# Mutating a nanobody against an RTX toxin-activating lysine-acyltransferase

The surface this nanobody covers is a patchwork of helices, strands and loops, drawn from near the target's N-terminus and from several later stretches of its chain. The target is an RTX toxin-activating lysine-acyltransferase from Rhodanobacteraceae.

Target sequence: MSDDNYYLQLGWAATAMMKSDLYCRYPVACLDLWIRPAIQLGQIRFFFDRAGGLRGYVTWAFLSAEGEHRLLNDPEVILHLSEWNEGNRLWLLDFVVLGEKPRRRIRETMHLFACVDKAKSLRRDADGRVRKVTVWKHRHFPAP

Starting nanobody: EVQLVESGGGLVQAGGSLRLSCVASGITVRDSNLAWYRQPPGNERDWVATINGGFTNYADSVKGRFTVSRDNAKNTLYLQMNSLEPEDTATYYCWDALNGIWGQGTLVTVSS

Structure prediction before any mutation:
């Protein structure tokens, strides 16, 4: 039943969030607001080490100009399910890496998007305001 | 140059069935995150179903009536639509969530 796979992924996301210094303080409702849409749409990828230990996850969306504007300017933005795929602006919405340097996982993530030139991510301050936007380009992560 | 080409739309009576196809090129359906969306006349595009690996999900409005599947040898995504209702009337689109690519759409009209 597809519900079992959904709850497995939700459990992985929750586990990664609990182990993250930043994400562990968010209300449990954030699983429904941020993670459920990603799982439903299949726009989530989990990271594992060689022993099968969970090392994090990434979620993404393809935003319209309007969706991008809301993401950048609303500290409490919640994207409606339909907004996740309204445009061609690739955003890494959540990027959690546990106990390792993130560059390897960014490389893995960029290689998922074979036909997309770049991705963006952001960091927010304690007030939820955007502190930094990072642009990730394929040419910065060449195949080994 | 990912391309997604939908087909199989048409006019069908309520209670009927249709199977939509989405033929992919430039990607491998087996390795992709693919979805079906639909856009009813005058309305926004709504998510219908997703297939990613062995994982499938459906919108509540179609659960139990629609089945998404794939044929890796033909590099094709399918949407089997049963027990169709007039509310299912829409243009149906295939979506590649890894590359951000839409198909051109195929029109399904369900008459009462």
């Amino acid at each position: 039943m597809s519900d079992d796979n959904y709850y497995l992924q939700l459990g992985w996301a929750a586990t990664a969030m609990m182990k993250s210094d930043l994400y562990c303080r968010y209300p449990v409702a954030c699983l429904d607001l941020w993670i459920r849409p990603a799982i439903q749409l299949g726009q989530i990828r989990f990271f594992f080490d060689r022993a099968g230990g969970l090392r994090g996850y990434v979620t993404w969306a393809f935003l319209s100009a309007e969706g991008e504007h809301r993401l950048l300017n609303d500290p409490e933005v919640i994207l409606h399910l339909s907004e996740w795929n309204e445009g061609n602006r690739l955003w890494l919405l959540d990027f959690v890496v546990l106990g390792e340097k993130p560059r390897r996982r960014i490389r893995e993530t960029m290689h998922l998007f074979a036909c997309v030139d770049k991705a963006k991510s952001l960091r927010r301050d304690a007030d939820g305001r955007v502190r930094k936007v990072t642009v990730w380009k394929h040419r910065h992560f060449p195949a080994p | 140059e990912v391309q997604l080409v939908e087909s199989g739309g048409g006019l069908v009576q309520a209670g009927g069935s249709l199977r939509l196809s989405c033929v992919a090129s430039g990607i491998t359906v087996r390795d992709s995150n693919l979805a079906w969306y639909r856009q009813p006349p005058g309305n926004e595009r709504d998510w219908v179903a997703t297939i990613n690996g062995g994982f499938t999900n459906y919108a509540d409005s179609v659960k139990g009536r629609f089945t998404v599947s794939r044929d890796n040898a033909k590099n094709t995504l399918y949407l089997q639509m049963n027990s169709l209702e007039p509310e299912d009337t829409a243009t149906y689109y295939c979506w590649d969530a890894l590359n951000g690519i839409w198909g051109q759409g195929t029109l399904v009209t369900v008459s009462s």

The binder meets this surface with its three variable loops (CDR1, CDR2 and CDR3) and part of its framework. Residues are numbered sequentially along each chain, not by an antibody scheme. Each trial mutates the template, meaning the best design so far, and is compared with it. All structures and binding changes here are computed predictions, not experimental observations.

## Trial 1: F55L+L98I

In the starting binder, F55 of CDR2 rests against target N5, and L98 of CDR3 against target W60. The two mutations together are predicted to stabilize the complex, and the variant becomes the template.

L55 keeps target N5 and also reaches the helical residues Q9 and W12, while I98 trades target W60 for L112 and F113. Binder W47 and N52 gain hydrogen bonds to the target backbone at Q40 and I44. Better nonpolar packing is a likely reason, though neither mutation can be credited alone.

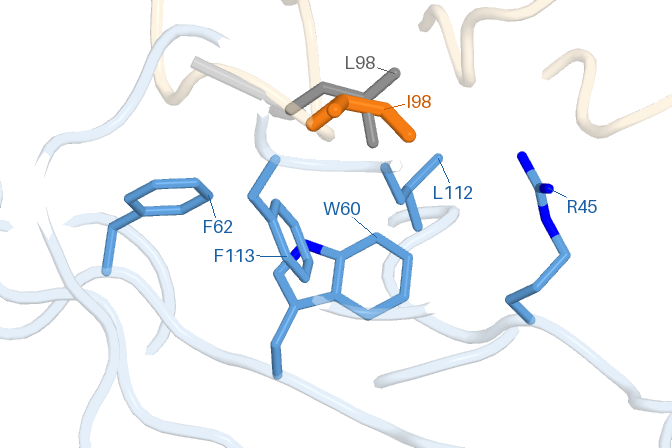
L98I beside target W60, L112 and F113, with the old side chain in gray, the new one in orange and target residues in blue. Only one of the repeated predictions is pictured each time, with dashes for its possible hydrogen bonds; a bond that most other predictions lack is treated as absent in the text.

## Trial 2: N33F+A97V

N33 in CDR1 touches target G42 and hydrogen-bonds to its backbone. A97 in CDR3 lies against target Q43 and bonds through its own backbone to target W60. With both replaced, predicted affinity is much lower.

No reliable bound structure emerges, so there are no new contacts to read. A phenyl ring cannot reproduce asparagine's hydrogen bonding, and either larger side chain might crowd the interface.

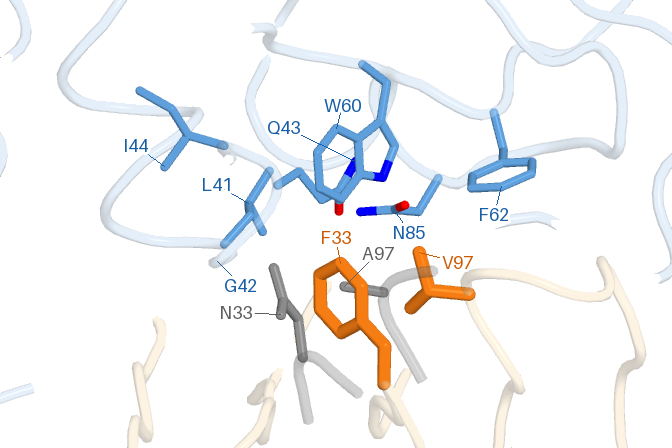
N33F+A97V, shown with target G42, Q43 and W60.

## Trial 3: A97V

This time binder A97, next to target Q43 and W60, becomes valine on its own. The mutation is predicted to be very harmful.

Valine keeps the backbone bond and adds packing against W60, but binder W47 and N52 lose their bonds to the target backbone, and binder Y37 leaves target L41. The branched side chain may nudge the whole binder out of place. It could be enough to explain the previous outcome, which leaves the effect of N33F unknown.

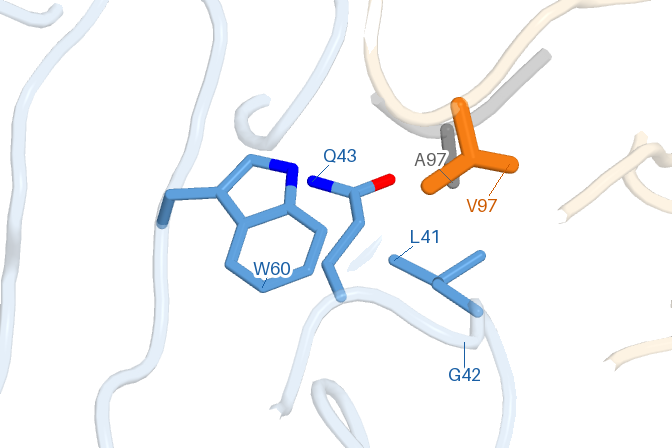
A97V among target L41, G42, Q43 and W60.

## Trial 4: L55T+T56Y+Y58N

These CDR2 positions face the target's N-terminal region. L55 contacts target N5, Q9 and W12, T56 hydrogen-bonds with D3 and N5, and Y58 only grazes S2, D3 and D4. The combination is expected to hurt badly.

The variant cannot be placed on the target with confidence. Threonine probably offers too little nonpolar surface at 55, and tyrosine may disturb the bonds at 56, but the effects cannot be separated.

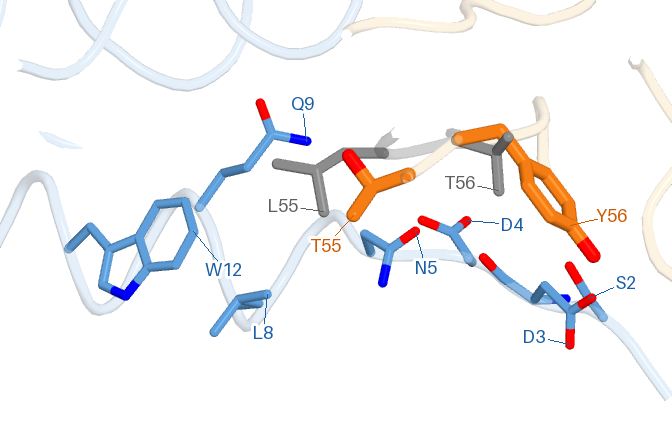
L55T+T56Y near target D3, N5, Q9 and W12, with the variant laid onto the template's pose.

## Trial 5: A97S

Serine adds a hydroxyl to binder A97, which sits by target Q43 and W60. Predicted affinity is lower, and alanine stays.

S97 makes the same contacts as alanine, so its immediate surroundings do not explain the result. The losses appear in CDR2, where L55 leaves target W12 and T56 gives up bonds to the backbone of target D3 and N5. As with valine, extra bulk here may shift how the binder sits.

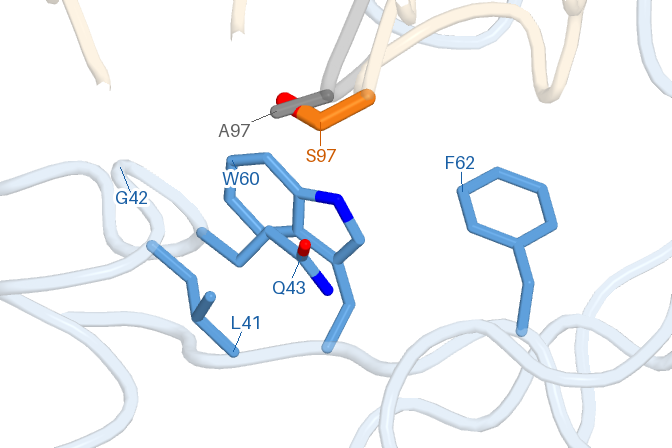
A97S with target Q43, W60 and F62.

## Trial 6: I98S

Binder I98, which lies against target L112 and F113, becomes a small polar residue. This is predicted to destabilize the complex severely.

No dependable binding arrangement is found. Since this mutation stands alone, it suggests that covering the target's hydrophobic patch from position 98 matters to the whole interface.

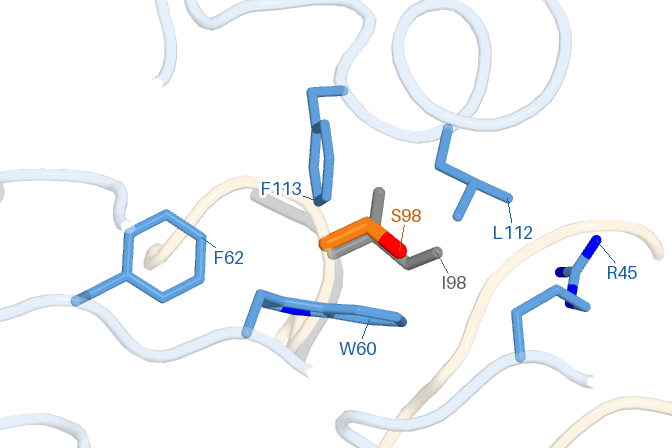
I98S facing target W60, L112 and F113.

## Trial 7: W95S

W95 in CDR3 contacts target F62 and N85 and hydrogen-bonds to target Q43. With serine in its place, predicted affinity is far lower.

The binder's position on the target becomes uncertain. Serine is presumably too short to span these partners, leaving a gap where the indole ring sat.

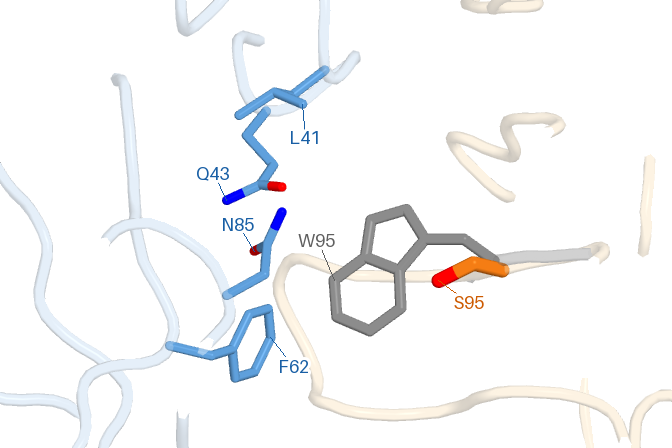
W95S near target Q43, F62 and N85, with the variant superimposed on the template's pose.

## Trial 8: G100A

G100 in CDR3 makes only glancing contact with target F62. Adding a methyl group is predicted to be helpful, and A100 is carried forward.

Alanine now packs against F62. Binder W95 loses its contacts with target Q43 and F62, and binder A97 its contact with Q43, so the contacts alone do not settle the reason. The methyl may cover the aromatic ring well, and replacing glycine may also stiffen the loop.

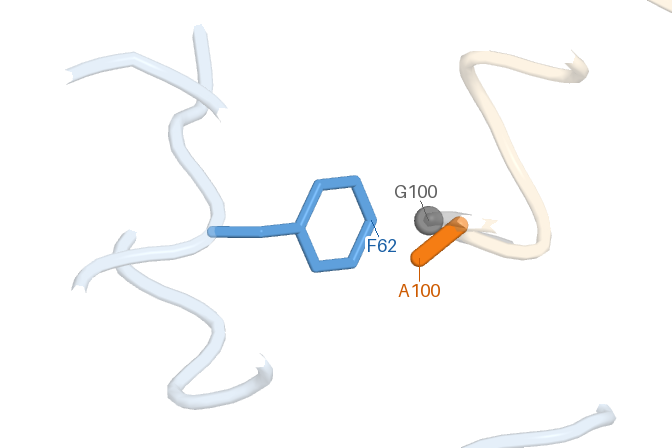
G100A next to target F62.

## Trial 9: N33S+G53D+I98F

Binder N33 bonds to the backbone of target G42, G53 in CDR2 has no steady partner, and I98 touches target L112 and F113. Predicted affinity is higher with the three mutations, and all enter the template.

S33 preserves the bond to G42, and D53 lies against target R45. F98 keeps L112 and F113 while extending to target R45 and W60. Binder N52 gains a bond to R45 and contact with G42, although binder N57 loses bonds to the target backbone at Y6 and I39. An acid beside arginine and a broad ring across the hydrophobic patch are both plausible contributors, but neither is tested alone.

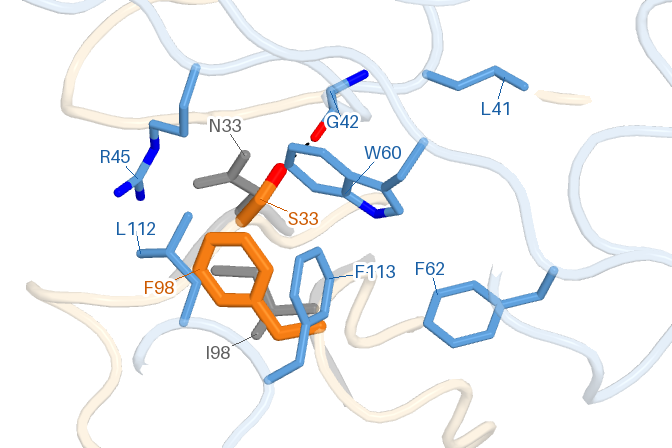
I98F and N33S with target G42, R45, W60, L112 and F113.

## Trial 10: S32D

S32 in CDR1 just brushes target R45. Aspartate here is predicted to be harmless but of no clear benefit, so the template keeps serine.

D32 finds no steady partner, while binder W102 picks up contact with target N85. Merely placing a negative charge in the neighborhood of an arginine seems to achieve little.

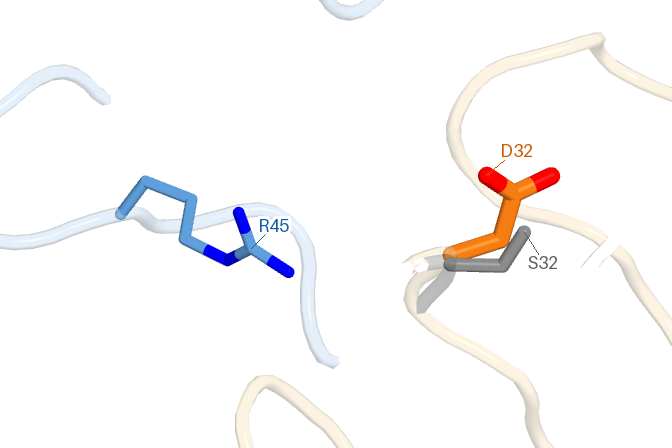
S32D and target R45.

## Trial 11: L55P+A100R

Binder L55 sits against target N5, Q9 and W12, and binder A100 against target F62. The pair of mutations is predicted to be highly harmful.

The modelled complex is too uncertain to interpret. Proline could distort the CDR2 backbone, and arginine could be too long and polar for the space by F62. Either or both may be responsible.

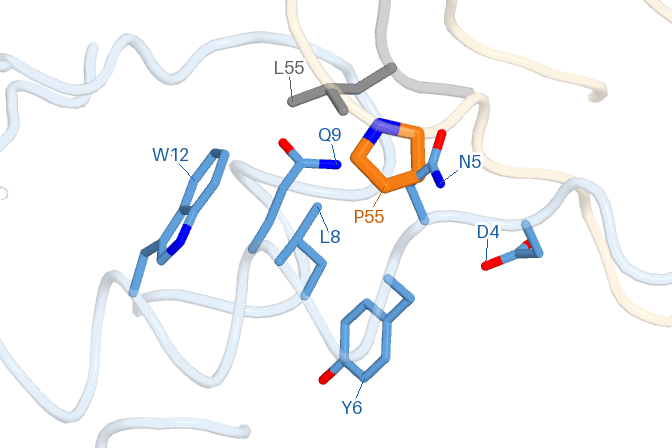
L55P near target N5, Q9 and W12, with the variant overlaid on the template's pose.

## Trial 12: N57K

N57 in CDR2 hydrogen-bonds to target Q9. Lysine in its place is expected to hurt a great deal.

K57 lies along target Y6 and Q40 without the Q9 bond, and binder Y58 loses contact with target D4. A long, charged chain appears to be a poor substitute for a compact amide that can both donate and accept hydrogen bonds.

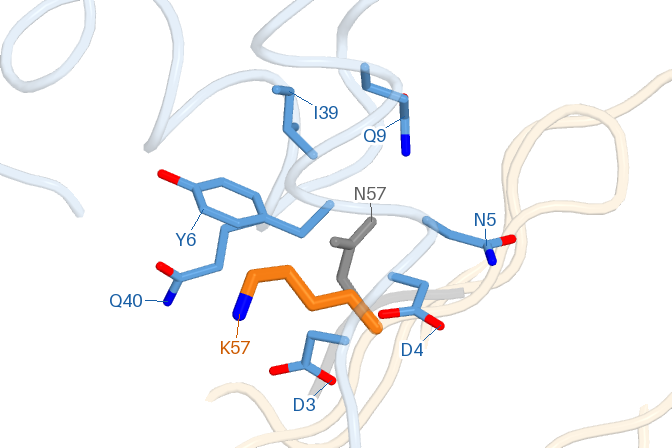
N57K among target Y6, Q9 and Q40.

## Trial 13: G54F

G54 in CDR2 scarcely reaches target N5. Giving it a phenylalanine side chain is predicted to destabilize the complex strongly.

F54 bonds to N5 through its backbone, but its ring finds no steady packing. Despite some new contacts elsewhere, binder D31 and W47 lose their bonds to target R45 and Q40, and binder N52 leaves target G42. Glycine may permit a turn that a bulky residue cannot adopt.

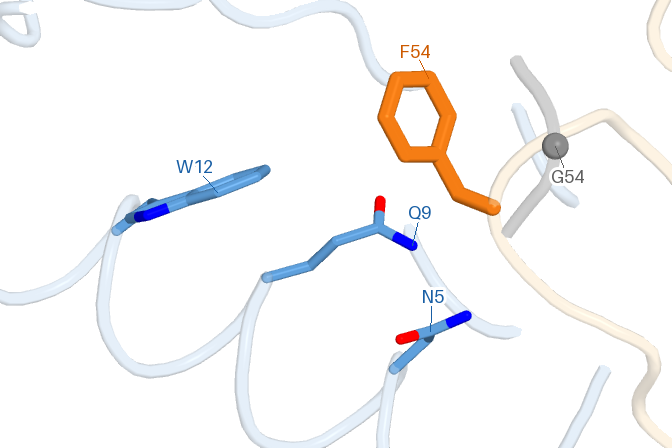
G54F beside target N5, Q9 and W12.

## Trial 14: N52A+F98N

N52 in CDR2 touches target G42 and bonds to R45 and the backbone of I44. Binder F98 covers target R45, W60, L112 and F113. Replacing both leaves predicted affinity far lower.

A52 hardly reaches G42, and N98 exchanges the ring's packing for a hydrogen bond to the backbone of L112. The likely cost of a polar residue at 98 agrees with I98S, though the lost N52 bonds may matter too.

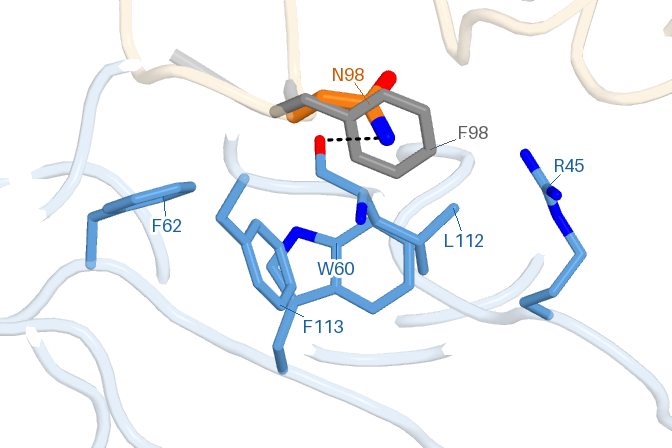
F98N with target R45, W60, L112 and F113.

## Trial 15: N57Y

Binder N57, the hydrogen-bond partner of target Q9, now becomes tyrosine. The mutation is predicted to be harmful.

The ring contacts target Y6, I39 and Q40, but the Q9 bond disappears, as do bonds from binder D31, W47 and N52 to target R45, Q40 and I44. As with lysine, added packing apparently does not repay the loss of a well-placed amide.

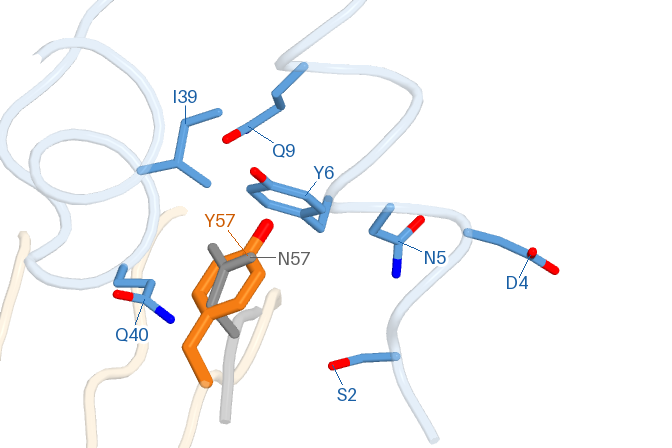
N57Y near target Y6, Q9, I39 and Q40.

## Trial 16: L55I

Binder L55, in contact with target N5, Q9 and W12, is exchanged for its isomer. This is expected to hurt, and the template keeps leucine.

I55 still touches N5 and Q9 but misses W12, and neighboring binder T56 loses hydrogen bonds to target D3 and N5. Isoleucine branches closer to the backbone, which probably alters both its reach and the position of the loop.

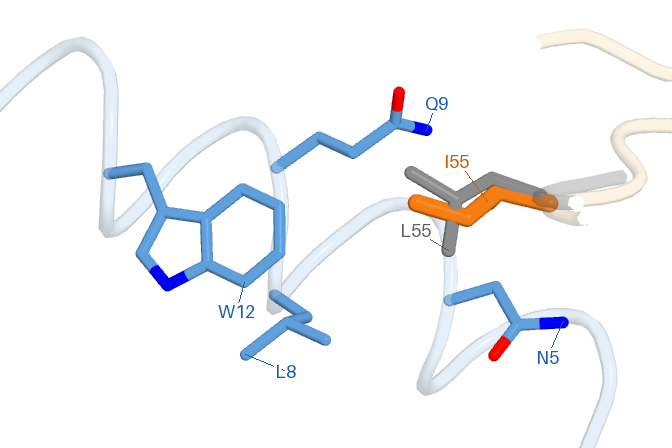
L55I with target N5, L8, Q9 and W12.

## The final design

The best design overall comes from trial 9 and carries N33S+G53D+F55L+L98F+G100A relative to the start. Its predicted affinity is much higher than that of the starting nanobody, and its interface is modelled with confidence.

Final sequence: EVQLVESGGGLVQAGGSLRLSCVASGITVRDSSLAWYRQPPGNERDWVATINDGLTNYADSVKGRFTVSRDNAKNTLYLQMNSLEPEDTATYYCWDAFNAIWGQGTLVTVSS

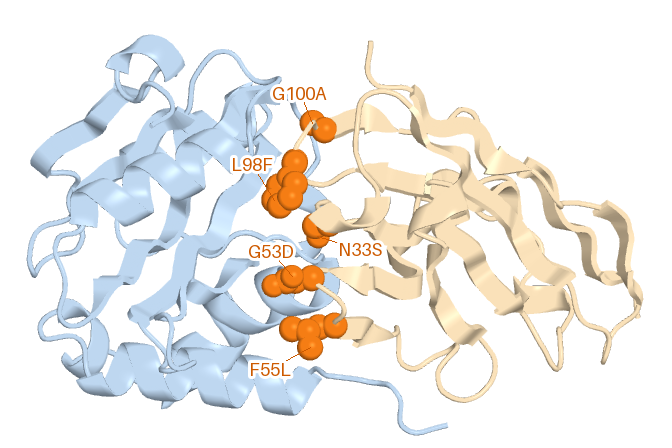
The whole final complex, with the target in pale blue, the binder in pale orange and the side chains that differ from the start as orange spheres.

## What this target wants from a binder

In CDR3, the predictions favor a large hydrophobic residue at 98 over target L112 and F113, with phenylalanine also reaching R45 and W60. They favor tryptophan at 95 beside target N85, alanine at 100 against target F62, and alanine at 97, where even slightly larger residues fare worse.

In CDR2, they favor leucine at 55 reaching target W12, glycine at 54, and asparagine at 57 bonding to target Q9. Binder N52 and D53 at target R45, T56 along the N-terminal loop, and CDR1's S33 at target G42 supply polar partners, although these positions are varied only in combinations. Framework Y37 and W47, never mutated, cover target L41.

The changes to avoid, by these predictions, are small polar residues at 95 or 98, added bulk at 54, 57 or 97, and branching next to the backbone at 55. A new local contact deserves caution when it comes at the cost of hydrogen bonds elsewhere in the interface.